The target is RNA pyrophosphohydrolase from Pseudomonadota.

Target sequence: MRTRPAARILVLNPEDRILLFRYTFNDGPLAGQDYWATPGGGVEKDESFEQAAQRELLEETGLVHDIGREIGQHAPVFQIPSGEFVKADERYFMIRTPSNTICQDRLSSLEKIYLNQHHWWSQAELLSTTETIFPEKLMELLEPFLEA

Starting nanobody, numbered sequentially along the chain: QVQLVESGGGSVQAGGSLRLSCAASGTILSDYIFGWFRQAPGKEREGVAALNAFNGKAYYADSVKGRFTVSLDNAKNTVYLQMNSLKPEDTALYYCAAKLIIPFGGWGLSGMDYWGQGTQVTVSA

Modelled complex:
């Protein structure tokens, strides 16, 4: 089974809300999928997970921030269009930003087609939502960083 | 193992056409989003076109829209970039890249899994 490395970032605001992006697909092998996911993406050749996290954070949010150390892992298995199973090796990082302001000017035209919404989710919203949220263990990853 | 090999670069006068090829081996096209990138001397690499090889949907940077066309040939396991009405500013090293079609894969032209070596395109005035 092939492994695909990826870096994801938990971005918290001062109110302990987490930034998620909404992805919607009208056609292709992912057609009908509609979900929210953390910022992040694949690790490029000769890039560390930390470098990928920093690059994806900048590209998707405009934020420049020390990425810190890995705070968690998630390894979901996906079936790609040919029927092959691929394991995503996802490494998670966390940052806190002082405001809700993001800038997506660095996204390509193609990325903007799929990544069309963002929202700062409260803990209460995450617990009550019927929408699909990824990673599915998001609350487990967040819990150490939320104030009691 | 997945390999991408570009070909078809060369020199052409402004207004001319070239077709770049990206031959893929070790895989099938329909598992991937393919991207074409270019890098001129002293500039950052930029994405110019993308092709979802599963559904055939293509996307273009504004600078090339209407002039460049992506396509594929499954029998030859090859992706193409047809470049028409070439301008001196299109001069660059052109790369083919591929990314697996999976959820959370980083959508668009970021986070490419495989890269070719590049092929030079030179457009003279």
């Amino acid at each position: 089974m092939r492994t695909r490395p990826a870096a994801r970032i938990l971005v918290l605001n001062p109110e302990d809300r987490i930034l998620l992006f909404r992805y919607t697909f009208n056609d292709g092998p992912l057609a009908g999928q509609d979900y929210w996911a953390t910022p992040g993406g694949g690790v490029e050749k000769d890039e560390s997970f930390e470098q990928a996290a920093q690059r994806e954070l900048l590209e998707e949010t405009g934020l420049v921030h020390d990425i810190g150390r890995e705070i968690g892992q998630h390894a979901p298995v996906f079936q790609i269009p040919s029927g092959e199973f691929v394991k995503a090796d996802e490494r998670y990082f966390m940052i806190r930003t002082p405001s809700n302001t993001i800038c997506q000017d660095r996204l390509s035209s193609l990325e903007k087609i799929y990544l069309n919404q963002h929202h700062w989710w409260s803990q209460a919203e995450l617990l009550s939502t019927t929408e699909t949220i990824f990673p599915e263990k998001l609350m487990e990853l967040l819990e150490p960083f939320l104030e009691a | 193992q997945v390999q991408l090999v570009e070909s078809g670069g060369g020199s052409v006068q402004a207004g001319g056409s070239l077709r770049l090829s990206c031959a893929a081996s070790g895989t099938i096209l329909s598992d991937y989003i393919f991207g074409w990138f270019r890098q001129a001397p002293g500039k950052e690499r930029e994405g110019v076109a993308a092709l979802n090889a599963f559904n055939g949907k293509a996307y273009y940077a504004d600078s090339v829209k209407g002039r460049f066309t992506v396509s594929l040939d499954n029998a030859k396991n090859t992706v193409y970039l047809q470049m028409n009405s070439l301008k001196p500013e299109d001069t660059a090293l052109y790369y083919c890249a591929a990314k697996l079609i999976i959820p959370f894969g980083g959508w668009g032209l970021s986070g490419m899994d495989y890269w070719g070596q590049g092929t030079q395109v030179t457009v003279s005035a």

None of these binders has been made or assayed; all structures and outcomes are predictions.

## Design 1

Tyr32→Glu/Trp107→Tyr replaces two binder aromatics. Tyr32, in CDR1, hydrogen-bonds to target Arg2. Trp107, in CDR3, lies against target Tyr23, Phe25, Leu30 and Tyr114 and hydrogen-bonds to Tyr35.

If tested, this pair should come out behind the starting design, which remains the incumbent. No reliable pose emerges. Tyrosine may lack the reach of tryptophan, but either mutation could be responsible.

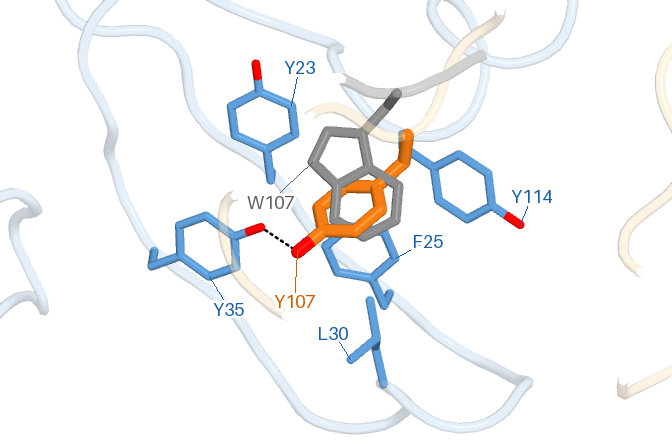
Trp107→Tyr (old side chain gray, new orange) with target Tyr23, Phe25, Leu30, Tyr35 and Tyr114 (blue). Only one of the repeated predictions is pictured each time, with dashes for its possible hydrogen bonds; some don't hold up in repeat predictions, and the text doesn't count them.

## Design 2

Leu109→Val/Ser110→Thr/Gly111→Thr alters a stretch of CDR3. Leu109 touches target Leu110, Ser110 hydrogen-bonds to target Arg55, Glu56 and Glu59, and the Gly111 backbone bonds to target Glu44.

With these mutations, the binder likely ranks far below the incumbent. Its placement is uncertain; three consecutive β-branched residues may restrict the loop's conformation.

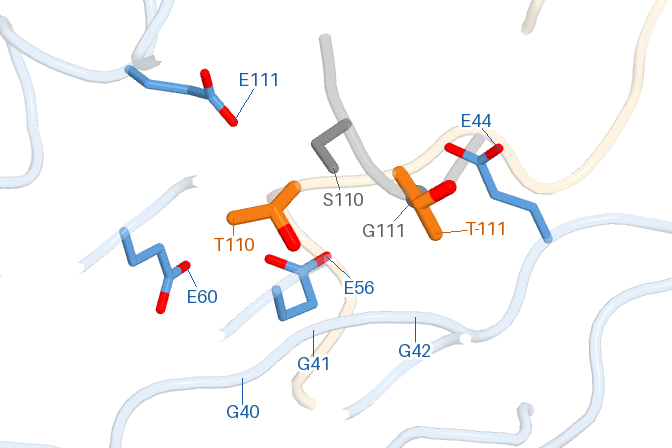
Ser110→Thr/Gly111→Thr laid onto the earlier pose, near target Glu44, Glu56 and Glu60.

## Design 3

Gly106→Ser adds a small side chain at a CDR3 position with no steady target contact.

The variant looks like a worse binder than the incumbent in the prediction. Its contacts cannot be assigned, but this lone mutation suggests that the loop needs glycine's compactness or backbone freedom.

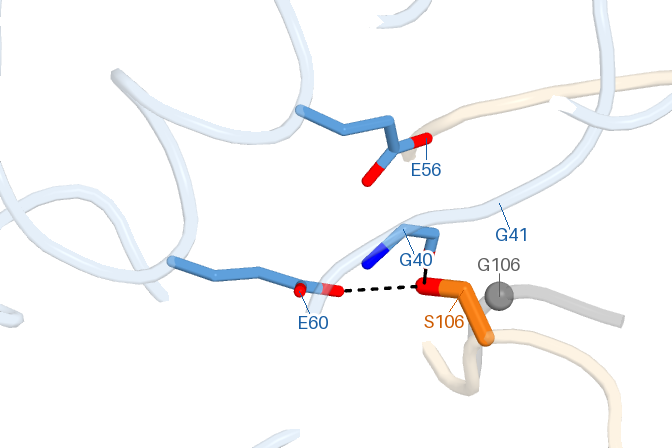
Gly106→Ser with target Gly40, Gly41, Glu56 and Glu60.

## Design 4

Asp31→Gln/Pro103→Ala/Gly111→Ala spans CDR1 and CDR3. Asp31 touches target Ile80 and hydrogen-bonds to Ser82, close to the like-charged Glu84. Pro103 rests on target Phe78, and Gly111 bonds to target Glu44.

With these installed, the nanobody is expected to prove a far inferior binder. No dependable pose is found. Losing both proline's rigidity and glycine's flexibility may reshape CDR3.

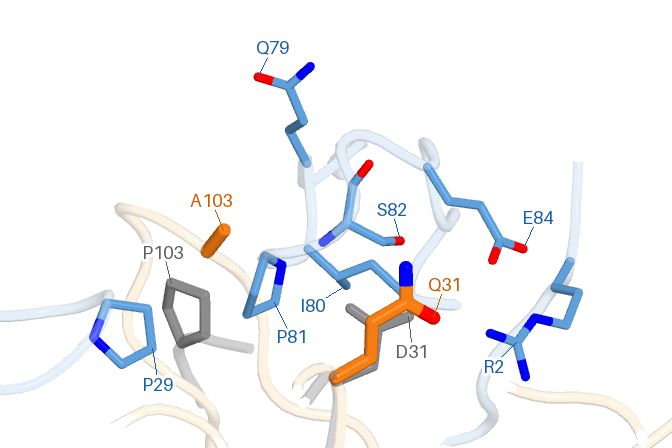
Asp31→Gln/Pro103→Ala laid onto the earlier pose, with target Ile80, Ser82 and Glu84.

## Design 5

Tyr32→Thr/Asp113→Ser changes two partners of target arginines: Tyr32 bonds to Arg2, and CDR3's Asp113 forms a salt bridge with Arg4.

The mutant is predicted to bind far less avidly than the incumbent. Its geometry is unresolved, but short, neutral side chains probably cannot maintain either interaction.

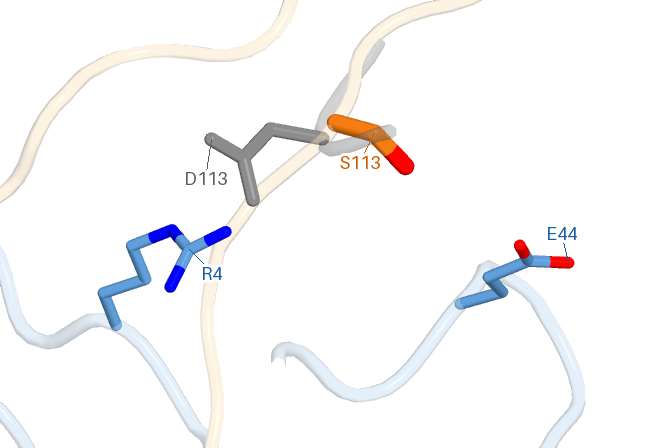
Asp113→Ser laid onto the earlier pose, near target Arg4 and Glu44.

## Design 6

Asp31→Ser/Asn55→Ile/Tyr59→Phe shortens the partner of target Ser82 and alters CDR2. There, Asn55 touches target Gly28, while Tyr59 meets target Leu110 and Ile113 and hydrogen-bonds to target Tyr114.

If tested, this design should come out well behind the incumbent. It cannot be placed with confidence. Phenylalanine lacks the bonding hydroxyl, though the other mutations may matter as much.

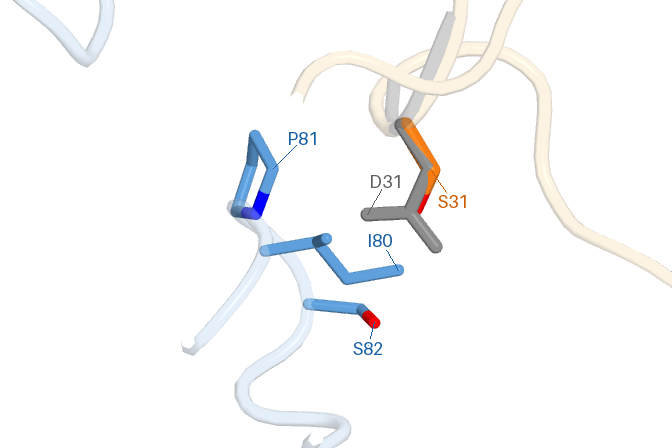
Asp31→Ser laid onto the earlier pose, beside target Ile80, Pro81 and Ser82.

## Design 7

Leu100→His/Gly106→Leu enlarges the CDR3 glycine and replaces a leucine lying against target Arg2, Arg4 and Val86.

The binder likely ranks far below the incumbent, and has no settled pose. Histidine may suit the arginines' aliphatic stems poorly, while leucine may crowd position 106.

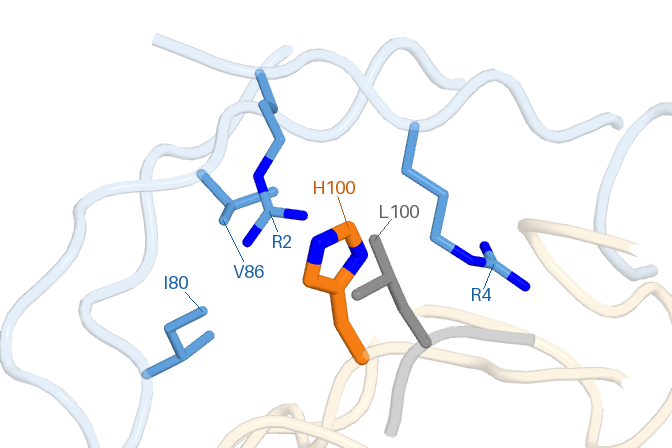
Leu100→His with target Arg2, Arg4, Ile80 and Val86.

## Design 8

Ile101→Leu moves a methyl branch in a CDR3 residue touching target Pro29, Leu30 and Pro81.

In the prediction, this variant looks like a better binder, and it becomes the incumbent. Leu101 retains only the Pro81 contact. Binder Tyr59 leaves target Leu110 and exchanges its hydrogen bond to target Tyr114 for packing. These contacts do not explain the gain; removing the β-branch may ease the loop's conformation.

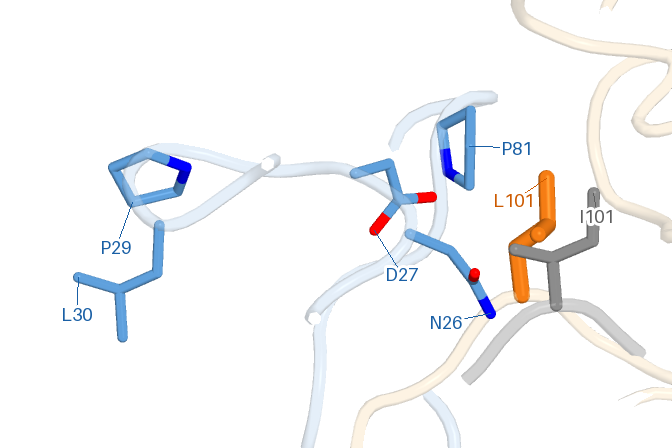
Ile101→Leu with target Asn26, Pro29, Leu30 and Pro81.

## Design 9

Ile102→Met/Trp107→Arg puts two flexible side chains in CDR3. In the incumbent, Ile102 touches target Arg4 and Phe78, and Trp107 touches target Tyr23 and Tyr114.

With both installed, the nanobody is expected to prove a roughly equivalent binder, so the incumbent stays. Met102 adds target Val86, while Arg107 meets target Phe21, Tyr23 and Glu60. A positive charge near Glu60 may compensate for the lost indole.

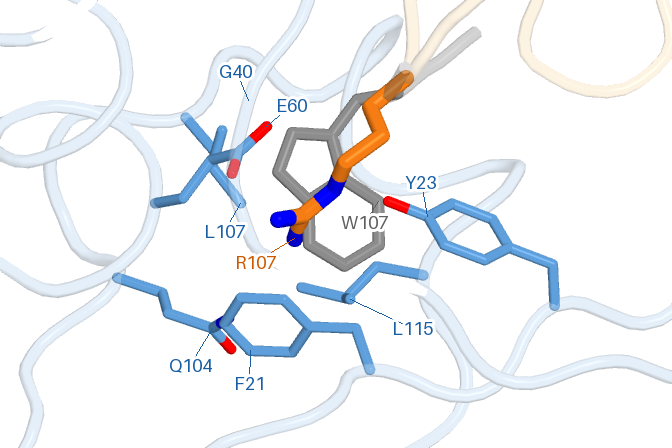
Trp107→Arg with target Phe21, Tyr23 and Glu60.

## Design 10

Phe54→Leu/Phe104→Gly/Trp107→Arg removes three aromatics. CDR2's Phe54 contacts target Asp27 and Pro81; in CDR3, Phe104 contacts target Phe78 and Phe134, and Trp107 the two target tyrosines.

The mutant is predicted to bind more avidly and becomes the incumbent. Leu54 touches target Asn26 and Pro81. The Gly104 backbone hydrogen-bonds to target Arg8 and Tyr35, and binder Pro103 gains target Phe134. Arg107 lies against target Phe21 and Tyr23 and hydrogen-bonds to Glu60. Glycine may let the loop seat more closely, although its contribution is not isolated.

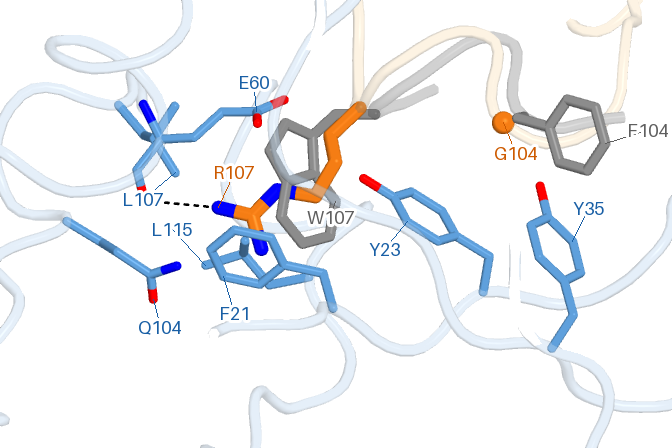
Phe104→Gly/Trp107→Arg with target Phe21, Tyr23, Tyr35 and Glu60.

## Design 11

Gly104→Trp/Gly111→Ser replaces two glycines that bond through their backbones, the first to target Arg8 and Tyr35, the second to target Glu44.

The binder likely ranks far below the incumbent. Trp104 meets target Pro76, Phe78 and Phe134 and bonds to Glu90; Ser111 bonds to target Gly42 and Glu56. The glycines' bonds disappear, as does one from binder Asp62 to target Ser109. The new side-chain contacts apparently cannot repay the lost backbone fit.

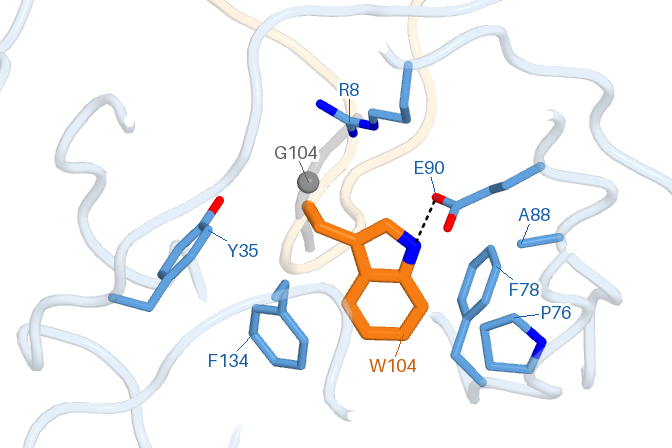
Gly104→Trp with target Arg8, Tyr35, Phe78, Glu90 and Phe134.

## Design 12

Ser30→Gly/Arg107→Tyr/Leu109→Pro alters CDR1 and CDR3. Ser30 grazes target Pro81, Arg107 engages target Phe21, Tyr23 and Glu60, and Leu109 touches target Leu110.

As modelled, the variant looks like a much worse binder than the incumbent. The pose shifts: Tyr107 meets target Arg8 and Tyr35, and Pro109 moves against target Tyr23, Glu60 and Leu115. Losing arginine's bonds while constraining the backbone plausibly displaces the loop.

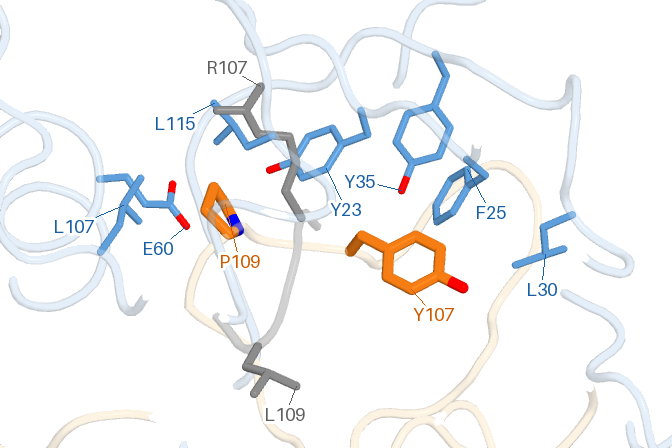
Arg107→Tyr/Leu109→Pro, with the old binder laid onto the new pose, near target Tyr23, Tyr35 and Glu60.

## Design 13

Leu54→Val/Leu100→Phe resizes two hydrophobic residues. Leu54 touches target Asn26 and Pro81; Leu100 lies against target Arg2 and Arg4.

With these installed, the nanobody is expected to prove a far inferior binder. No trustworthy pose results. Both positions stay nonpolar, so shape probably matters at one or both.

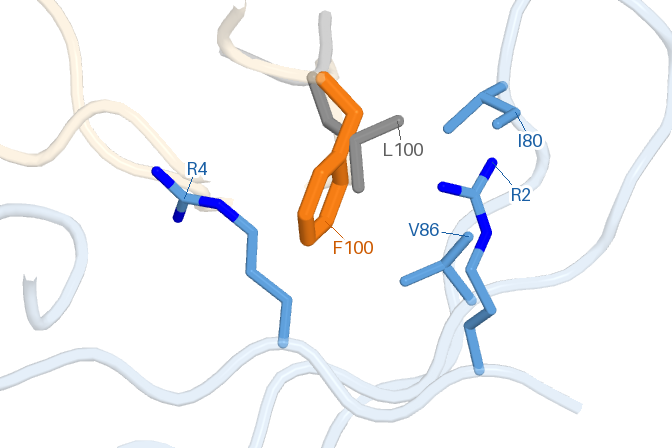
Leu100→Phe laid onto the earlier pose, near target Arg2, Arg4 and Val86.

## Design 14

Tyr32→Arg/Gly106→Ile replaces the partner of target Arg2 and a glycine that now skims target Arg8, Tyr23, Gly40, Gly41 and Glu60.

The mutant is predicted to bind far less avidly than the incumbent. Its pose is uncertain, but repulsion from Arg2 and crowding around binder position 106 are both plausible.

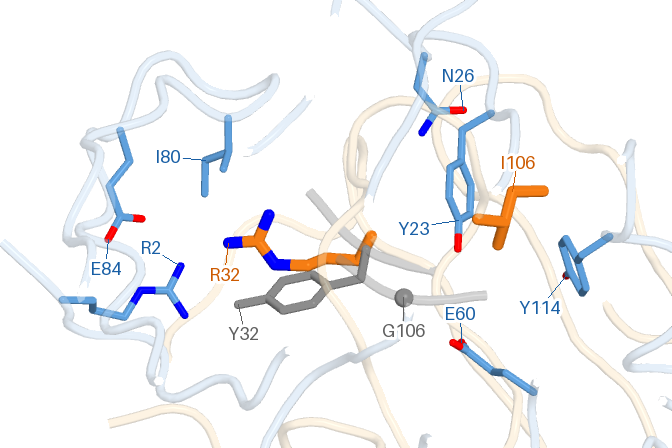
Tyr32→Arg/Gly106→Ile laid onto the earlier pose, with target Arg2, Tyr23 and Glu60.

## Design 15

Ile102→Met/Ser110→Gly changes an isoleucine touching target Arg4, Phe78 and Val86 and a serine bonded to target Arg55, Glu56 and Glu59.

If tested, the pair should come out about level with the incumbent, which stays. Met102 adds target Ile80, Gly110 loses the serine's bonds, and binder Gly104 releases target Tyr35. Extra packing may offset these losses, or the bonds may contribute little.

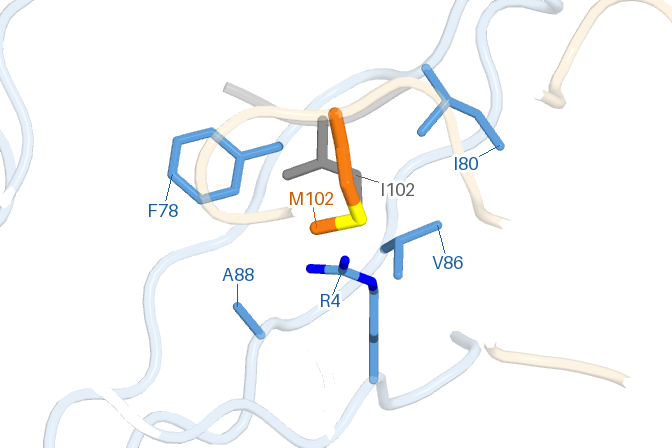
Ile102→Met with target Arg4, Phe78, Ile80 and Val86.

## Design 16

Leu100→Arg/Gly104→Ser replaces the leucine against target Arg2 and Arg4 and the glycine bonded to target Arg8 and Tyr35.

The binder likely ranks far below the incumbent. Its contacts are unresolved; a third arginine may repel the target's pair, and serine may disturb the backbone fit.

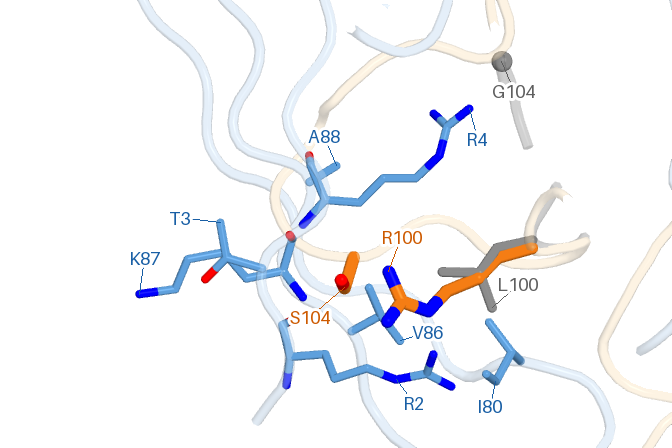
Leu100→Arg/Gly104→Ser laid onto the earlier pose, with target Arg2, Arg4 and Val86.

## Design 17

Ser30→Thr adds a methyl group to a CDR1 residue that only brushes target Pro81.

As modelled, the variant looks like neither a better nor a worse binder, and is not kept. Thr30 is equally peripheral, which probably explains the indifference.

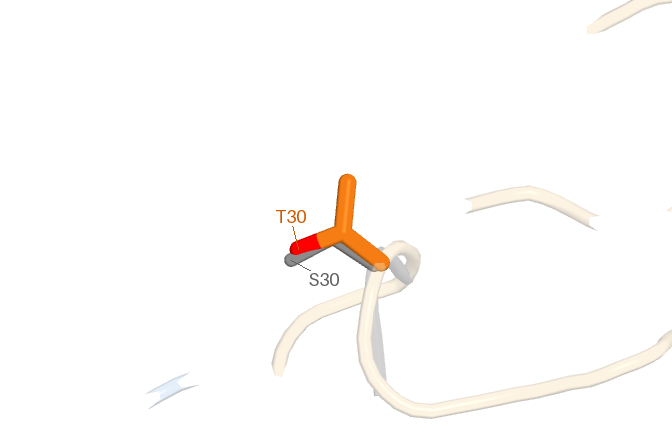
Ser30→Thr, with no target residue close enough to draw.

## Design 18

Ala50→Tyr/Tyr59→Glu alters CDR2. Ala50 scarcely reaches target Leu110 and Tyr114, while Tyr59 rests on target Ile113 and Tyr114.

With both installed, the nanobody is expected to prove a superior binder, and it becomes the incumbent. Tyr50 packs against target Tyr114, and Glu59 preserves both of its predecessor's contacts. The new ring may fill spare space, though the two effects are not separated.

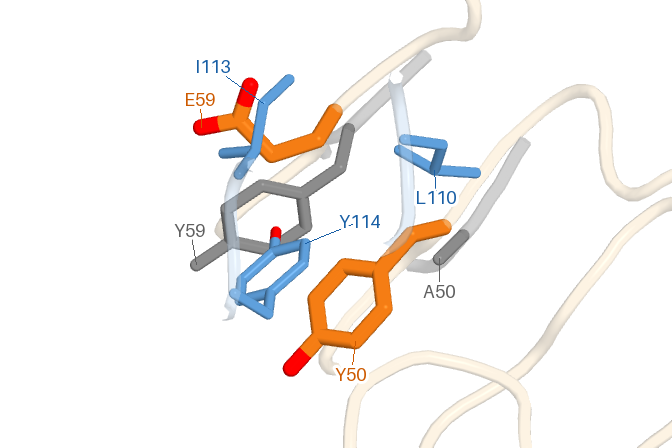
Ala50→Tyr/Tyr59→Glu with target Leu110, Ile113 and Tyr114.

## Recognizing this target

The best design carries Ala50→Tyr/Phe54→Leu/Tyr59→Glu/Ile101→Leu/Phe104→Gly/Trp107→Arg. It is predicted to bind far better than the start, through a confidently modelled interface.

Final sequence: QVQLVESGGGSVQAGGSLRLSCAASGTILSDYIFGWFRQAPGKEREGVAYLNALNGKAEYADSVKGRFTVSLDNAKNTVYLQMNSLKPEDTALYYCAAKLLIPGGGRGLSGMDYWGQGTQVTVSA

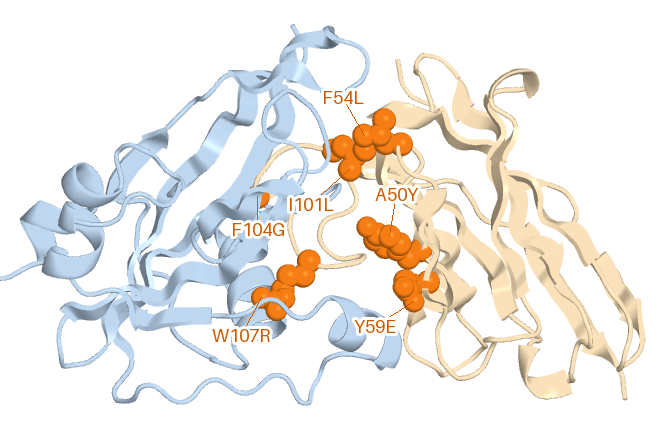
The final complex, with the target pale blue, the binder pale orange and mutated side chains as orange spheres.

The predictions favor an interface carried by CDR3. Aliphatic residues at binder positions 100 to 103 cover target Arg2, Arg4, Phe78 and Pro81, with leucine preferred over isoleucine at 101. Glycines at 104 and 111 offer backbone hydrogen bonds, Arg107 meets target Glu60, and Asp113 pairs with target Arg4. In CDR1, Asp31 and Tyr32 bond to target Ser82 and Arg2. In CDR2, Leu54 touches target Pro81, while Tyr50 and Glu59 cover the helix bearing target Tyr114.

The predictions disfavor a side chain at binder position 106. On the weaker evidence of combined mutations, they also disfavor enlarging Gly104 or Gly111, placing an aromatic or positive residue at 100 or tyrosine at 107, and replacing Tyr32 or Asp113.